Client: My target is the dimerisation/phosphoacceptor domain-containing histidine kinase protein from Chloroflexota, with this sequence: MTDKLMRCATHILDSASNLLHNADDAILTPPQLKSICALHDVAERLMQECEQLQADPLPDAILRVEHRLRNTLTSLRGYSKFLASERMGPLSREQHLDLLRIEDGITDFIIALDKEMVKAAPGATAVA

My starting design is a 94-residue minibinder: MESRLERNRKALKKLLELSRELERSGDVDPLEQAKALKEFVEKQDIPKDLKDFLIESADEAIEQIKAAPNERRKRQAVEEFRFMVQLALEFDVD

Predicted complex (target, then binder):
Amino acid sequence: MTDKLMRCATHILDSASNLLHNADDAILTPPQLKSICALHDVAERLMQECEQLQADPLPDAILRVEHRLRNTLTSLRGYSKFLASERMGPLSREQHLDLLRIEDGITDFIIALDKEMVKAAPGATAVA
Amino acid sequence: MESRLERNRKALKKLLELSRELERSGDVDPLEQAKALKEFVEKQDIPKDLKDFLIESADEAIEQIKAAPNERRKRQAVEEFRFMVQLALEFDVD
Repeated sequence: MTDKLMRCATHILDSASNLLHNADDAILTPPQLKSICALHDVAERLMQECEQLQADPLPDAILRVEHRLRNTLTSLRGYSKFLASERMGPLSREQHLDLLRIEDGITDFIIALDKEMVKAAPGATAVA
Repeated sequence: MESRLERNRKALKKLLELSRELERSGDVDPLEQAKALKEFVEKQDIPKDLKDFLIESADEAIEQIKAAPNERRKRQAVEEFRFMVQLALEFDVD
């Protein structure tokens, strides 16, 4: 398991939640707000996927869900980078910090995921 | 003005089509795909700020591919670039 994955997903979701709450203090464009809401929804999806993985008793569960996890991370990074680009309008310093925390969490998640994939790989789990 | 928005949309759609064609061919590795997509963007007659955004995004994909430990991570970087183009299409042309 994957306590590291859960911790990373929690960090990402907490940062996305803070980003969404900070949006209430700023006048955001509709595209910015929509993108922040989408980012938060995707962070919730990542957390749900990690919870489902944690509940799966099979040792190769990670192999079955890897593609889905990576797709979710692609969406997270996409929305995060698109918001940070300010093409939809400027963001506050605090909002940029939240996006940096999200990006750091994504990086840590990917590293942890790669480690879990090595552990679960046929060469690692097979008697050889 | 309306023609400009249509030109931008057309360029983004062609970029997505090129990305899918390069991936489907199987003959072009992810690094070459990202470089070809960057070159396509450089040649487009689109506003400088949109062009710079797409070039920066392609450069990020190139760096991720160079640092990637395996083929799956390299393909993910190209997919991330494609997602950024889709977001630009959704938001920059409306």

What does the site look like?

Consultant: It is mostly helical. The binder's fourth helix lays Phe83, Met84, Leu87 and Phe91 across a patch around target Gly78, Tyr79 and Phe82, while its third helix reaches target Lys81 and a loop carrying Arg87. Near the start of the fourth helix, the binder meets charged target residues Glu66, Arg70 and Asp114. Every structure and outcome here is computed, with no experimental confirmation.

Client: For the first trial, is binding worse or better with F83H?

Consultant: Worse, by prediction, so the starting design remains the baseline. Binder Phe83 rests against target Ser75, Gly78 and Tyr79. Histidine keeps those contacts and adds a hydrogen bond to the backbone of target Thr74, but that apparently cannot make up for a smaller, more polar ring.

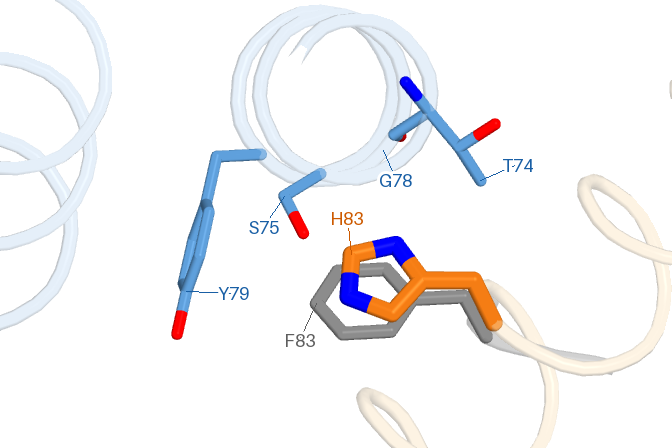
F83H beside target Thr74, Ser75, Gly78 and Tyr79, with the old side chain gray, the new one orange and target residues blue. These views use one predicted model apiece and draw its polar contacts as dashes; a bond that most other predictions lack is treated as absent in the text.

Client: Could E90N give the binder a tighter hold?

Consultant: No, the predicted hold is looser. Glu90, on the binder's fourth helix, forms a salt bridge with target Lys34. The shorter, neutral asparagine finds no lasting partner, so the missing charge pair probably explains the decline.

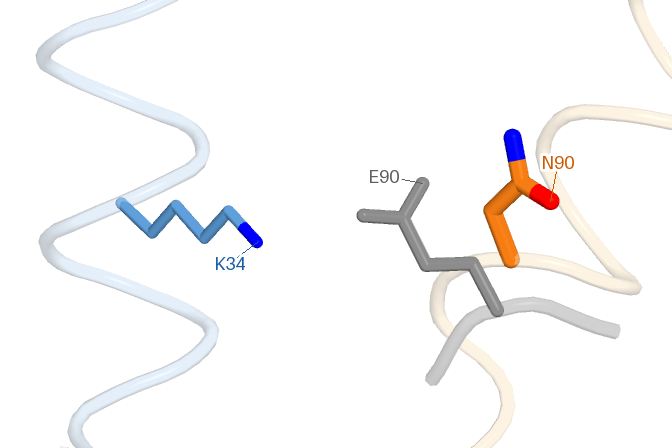
E90N beside target Lys34.

Client: Do D49S, L50K and F53R together compromise binding?

Consultant: Yes, they are predicted to. All three original residues, on the binder's third helix, engage target Arg87, and Phe53 also covers target Phe82 and Ser85. Afterwards, binder Ser49 and Lys50 make no stable contact, and Arg53 brings a positive charge against that arginine. Repulsion and lost packing are plausible causes, though no swap is isolated.

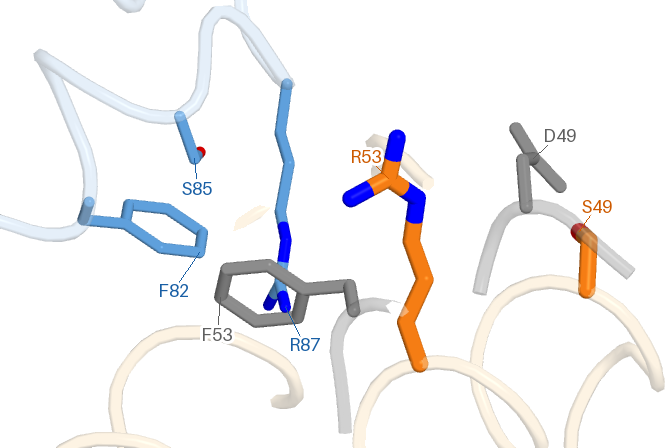
F53R and D49S with target Phe82, Ser85 and Arg87.

Client: What do you predict for complex formation with P69F?

Consultant: It is predicted to be essentially unaffected, so the swap is not kept. Pro69, in a binder loop, only grazes target Asp114, and phenylalanine settles on nothing. The larger ring seems to have little to work with there.

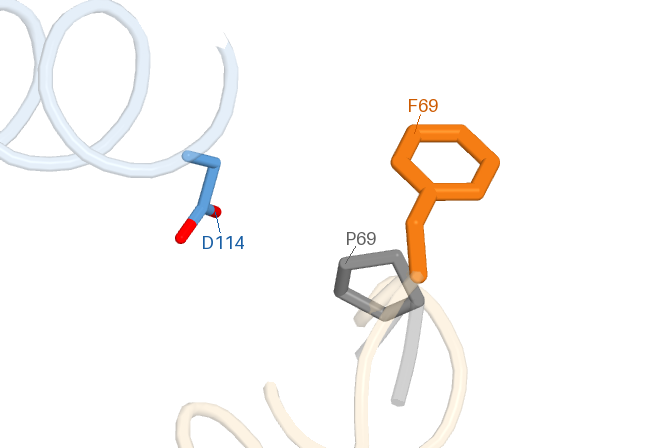
P69F near target Asp114.

Client: What would you anticipate from D49W, L50Y and R73V?

Consultant: A large decline in predicted binding. In the baseline, binder Asp49 and Leu50 hold target Arg87, while binder Arg73 lies against target Ile110 and pairs with Asp114. The swaps remove charged partners at both ends of the interface, but the variant cannot be placed reliably, so its contacts offer no explanation.

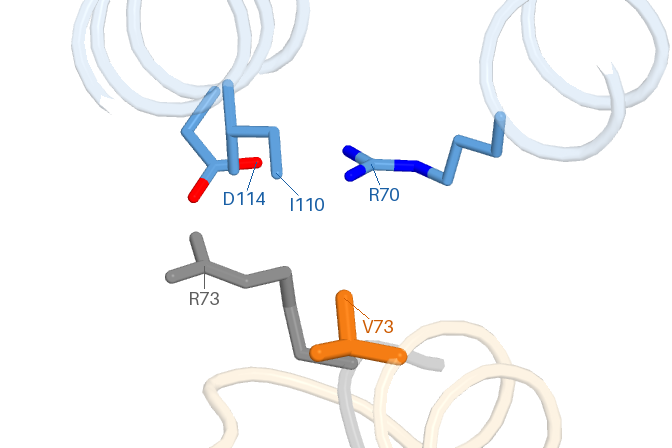
R73V, laid onto the earlier design's pose, with target Arg70, Ile110 and Asp114.

Client: Rank F53E, P69K and F83L together against the baseline: which binds more strongly?

Consultant: The baseline, by a wide predicted margin. The binder gives up the Phe53 ring beside target Phe82 and the Phe83 ring over target Gly78. Losing both may undermine the hydrophobic centre, but with no trustworthy arrangement for the variant, that is conjecture.

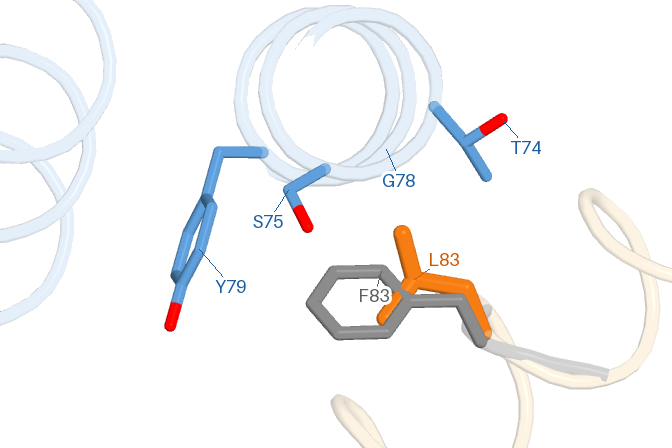
F83L with target Thr74, Ser75, Gly78 and Tyr79.

Client: Is binding worse or better with F91L?

Consultant: Neither; the prediction is about unchanged. Phe91, late in the binder's fourth helix, touches target Pro31, Lys34, Phe82 and Met88. With leucine the binder shifts, keeping the last two and reaching target Tyr79. Another hydrophobic side chain seems to serve, but the starting design is still the baseline.

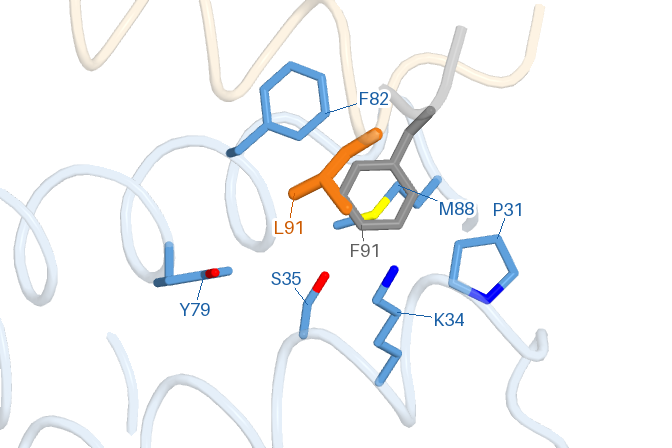
F91L among target Pro31, Lys34, Tyr79, Phe82 and Met88.

Client: Could R73T tighten the hold?

Consultant: Yes, the modelled hold is tighter, and this becomes the baseline. Arg73, early in the binder's fourth helix, pairs with target Asp114 but sits close to the positive charge of target Arg70. Threonine hydrogen-bonds to both. Binder Asn70 also gains a bond to target Asp114, and binder Gln76 reaches target Ile110. Relieved repulsion and the new bonds probably outweigh the lost salt bridges, including binder Glu90's to target Lys34.

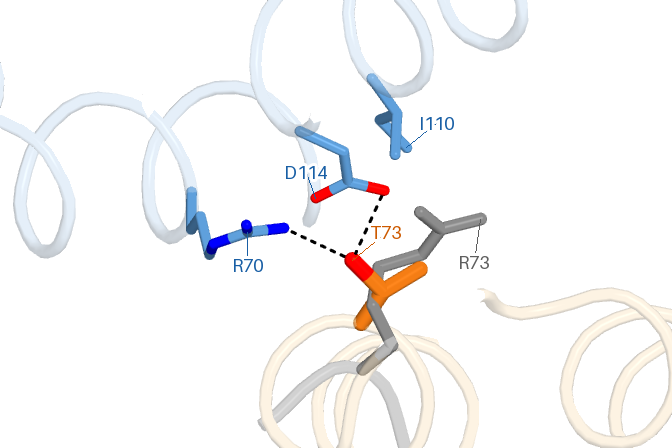
R73T with target Arg70, Ile110 and Asp114.

Client: Does M84Y compromise binding relative to that baseline?

Consultant: Yes, severely, in the prediction. Met84, midway along the binder's fourth helix, fits against target Lys81 and Phe82, whereas tyrosine only brushes that surface. Hydrogen bonds from binder Asn70, Thr73 and Gln76 also disappear. A rigid ring may seat poorly where flexible methionine adapts, disturbing contacts further along.

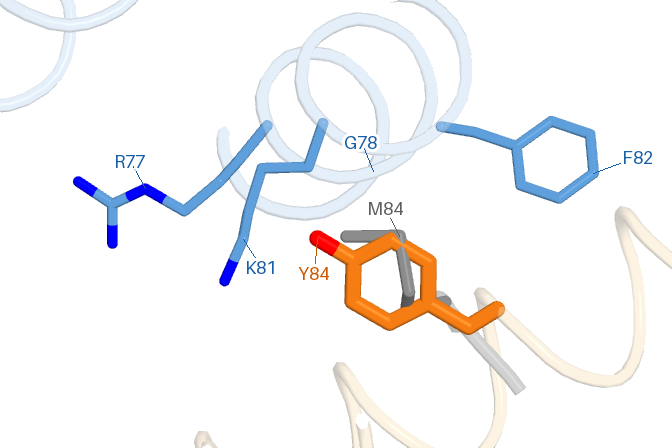
M84Y with target Arg77, Gly78, Lys81 and Phe82.

Client: How would L50F, M84H and F91T affect complex formation?

Consultant: It is predicted to be strongly disfavoured. The binder sits differently, with His84 at target Thr74 and Ser75, away from methionine's partners Lys81 and Phe82. Binder Phe50 adds contact with target Phe82, while binder Thr91 lacks the old contact with target Pro31. Making two hydrophobic positions more polar may unseat the helix, though the effects cannot be separated.

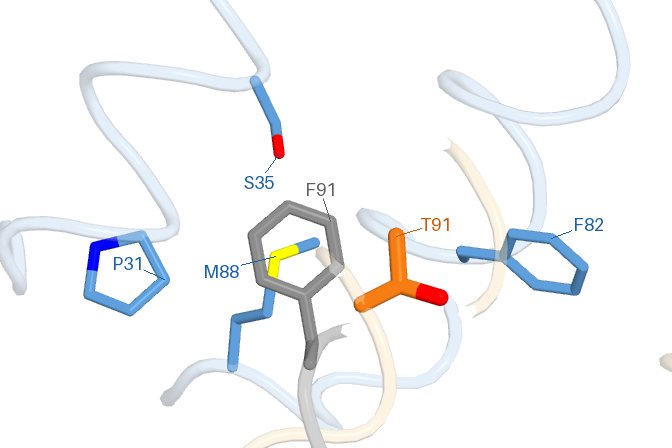
F91T with target Pro31, Ser35, Phe82 and Met88.

Client: What would you expect from N70S?

Consultant: An improvement in predicted binding, carried forward alongside R73T. At this binder loop position, both asparagine and serine hydrogen-bond to target Asp114. The shorter serine might make that bond more comfortably, but the contacts themselves do not explain the gain.

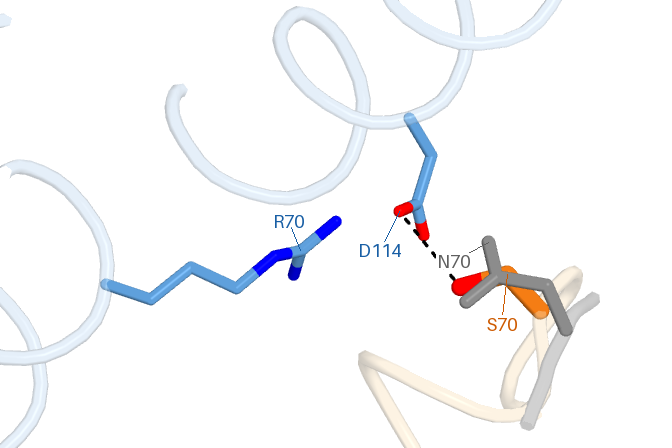
N70S with target Arg70 and Asp114.

Client: Which binds more strongly, the baseline or a variant with D49E, R72D and F83W?

Consultant: The baseline is predicted to be far stronger. Binder Glu49 makes a backbone hydrogen bond with target Arg87 in place of a salt bridge. Binder Asp72 ends a like-charge encounter with target Arg70 but creates one with Glu66. Binder Trp83 keeps phenylalanine's neighbours, with more bulk to accommodate. Any of these could contribute.

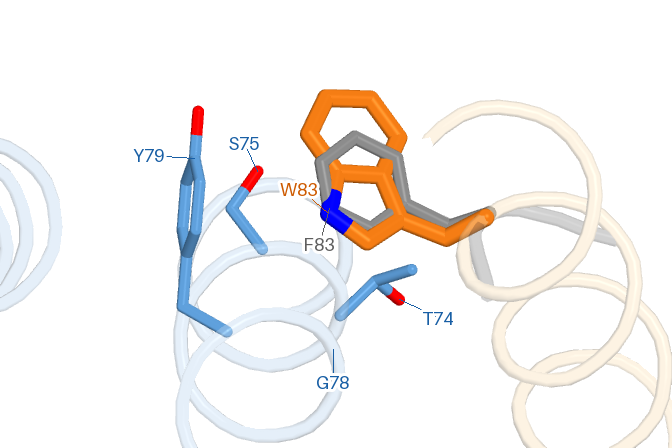
F83W with target Thr74, Ser75, Gly78 and Tyr79.

Client: Is binding worse or better with D49S, E60Y and P69V?

Consultant: Better, as modelled, and all three join the baseline. On the binder's third helix, Glu60's salt bridge with target Lys81 gives way to a tyrosine that lies against target Arg77 and Lys81 and hydrogen-bonds to the arginine. Binder Ser49 trades a salt bridge with target Arg87 for a backbone hydrogen bond, and binder Val69 touches target Asp114 as proline does. Aromatic rings suit the long stems of basic side chains, which may help, but the credit belongs to the set.

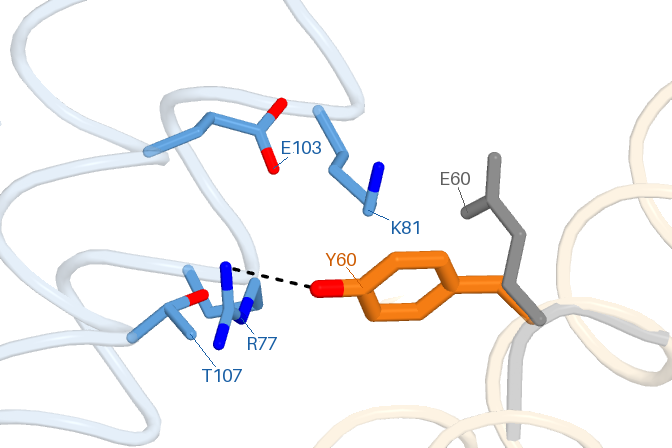
E60Y with target Arg77, Lys81, Glu103 and Thr107.

Client: Could Q76I give a tighter hold?

Consultant: No, a much looser one is predicted. Gln76, on the binder's fourth helix, hydrogen-bonds to target Arg70 and touches Ile110. Isoleucine only leans on the arginine, and binder Ser70 and Thr73 each lose a hydrogen bond too. Glutamine's amide appears to support this whole polar network.

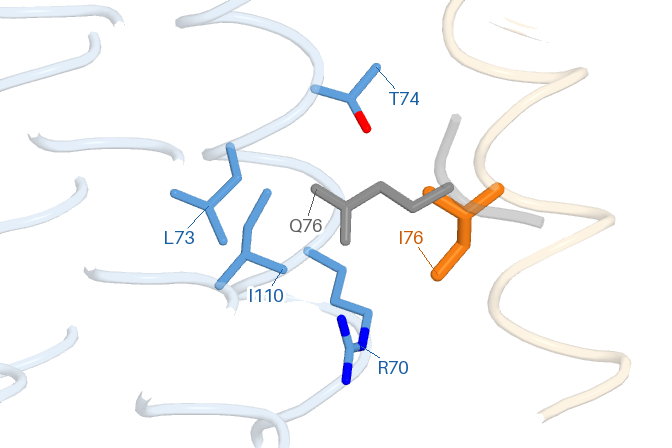
Q76I with target Arg70, Leu73, Thr74 and Ile110.

Client: Does F91Y compromise binding?

Consultant: No, it roughly matches the baseline in prediction, and is not kept. Either ring contacts target Pro31, Phe82 and Met88. Binder Glu90 loses its salt bridge to target Lys34, which is present again in this baseline, yet the added hydroxyl seems tolerated.

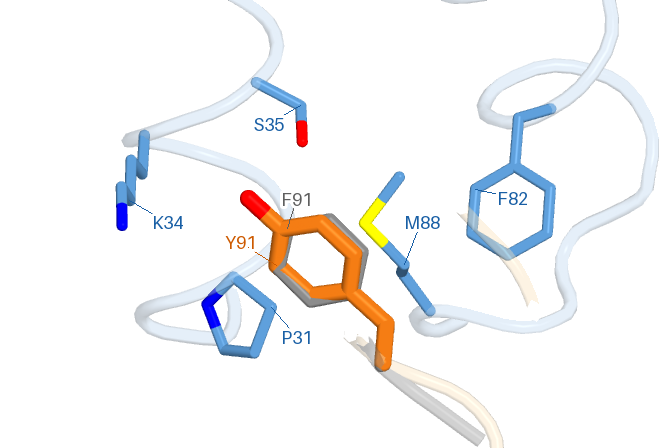
F91Y with target Pro31, Lys34, Phe82 and Met88.

Client: What is the outlook for complex formation with D27K, F91Y and D92E?

Consultant: It is predicted to stay about the same, so the baseline stands. Binder loop position 27 has no regular target contact with either charge, and Tyr91 keeps phenylalanine's partners. Binder Glu92 preserves aspartate's salt bridge with target Arg87, suggesting that either acid can reach it.

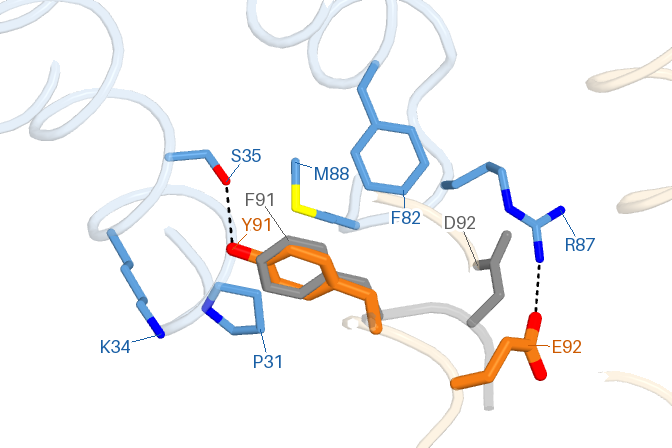
F91Y and D92E with target Pro31, Phe82, Arg87 and Met88.

Client: What would you anticipate from A88S?

Consultant: Essentially no change in predicted binding, and alanine stays. On the binder's fourth helix, both small side chains only skim target Phe82, probably too lightly for a hydroxyl to matter.

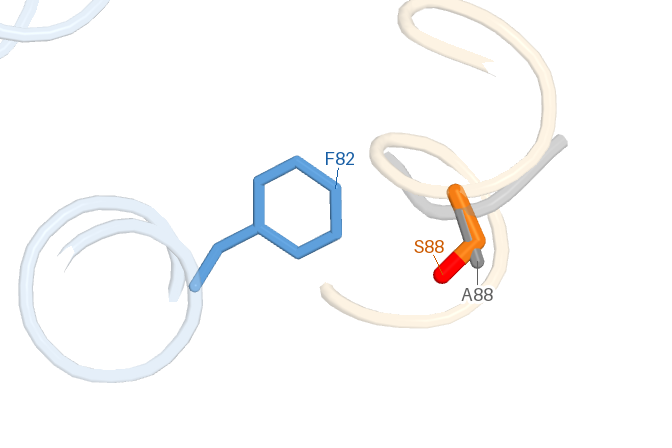
A88S beside target Phe82.

Client: Which design comes out best overall?

Consultant: The one carrying D49S, E60Y, P69V, N70S and R73T. It is predicted to bind far better than the start, with a confidently modelled interface: MESRLERNRKALKKLLELSRELERSGDVDPLEQAKALKEFVEKQDIPKSLKDFLIESADYAIEQIKAAVSERTKRQAVEEFRFMVQLALEFDVD

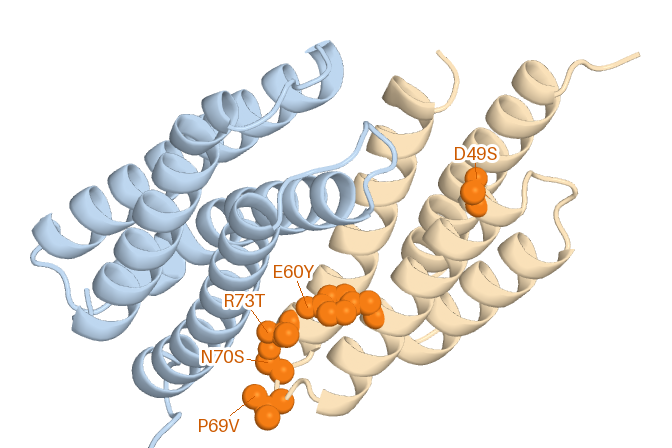
The whole final complex, with the target pale blue, the binder pale orange and side chains that differ from the start as orange spheres.

Client: So what does this target want from a binder?

Consultant: The predictions favour a hydrophobic centre, with binder Phe53, Phe83, Met84, Leu87 and Phe91 covering the patch around target Gly78, Tyr79 and Phe82. Phenylalanine beats histidine at binder position 83 and methionine far outdoes tyrosine at 84, while 91 also accepts leucine or tyrosine.

Facing target Arg70 and Asp114, they favour neutral hydrogen-bonding side chains: small Ser70 and Thr73 on the binder, supported by Gln76. Acids at binder positions 90 and 92 complement target Lys34 and Arg87. Binder Tyr60 fits along target Arg77 and Lys81, though its benefit appears only in company with Ser49 and Val69.

They argue against a bulky ring at binder position 84, a nonpolar replacement for Gln76, and losing the acid at 90. With less certainty, they also discourage stripping several hydrophobic contacts at once or placing like charges beside target Glu66, Arg70 or Arg87.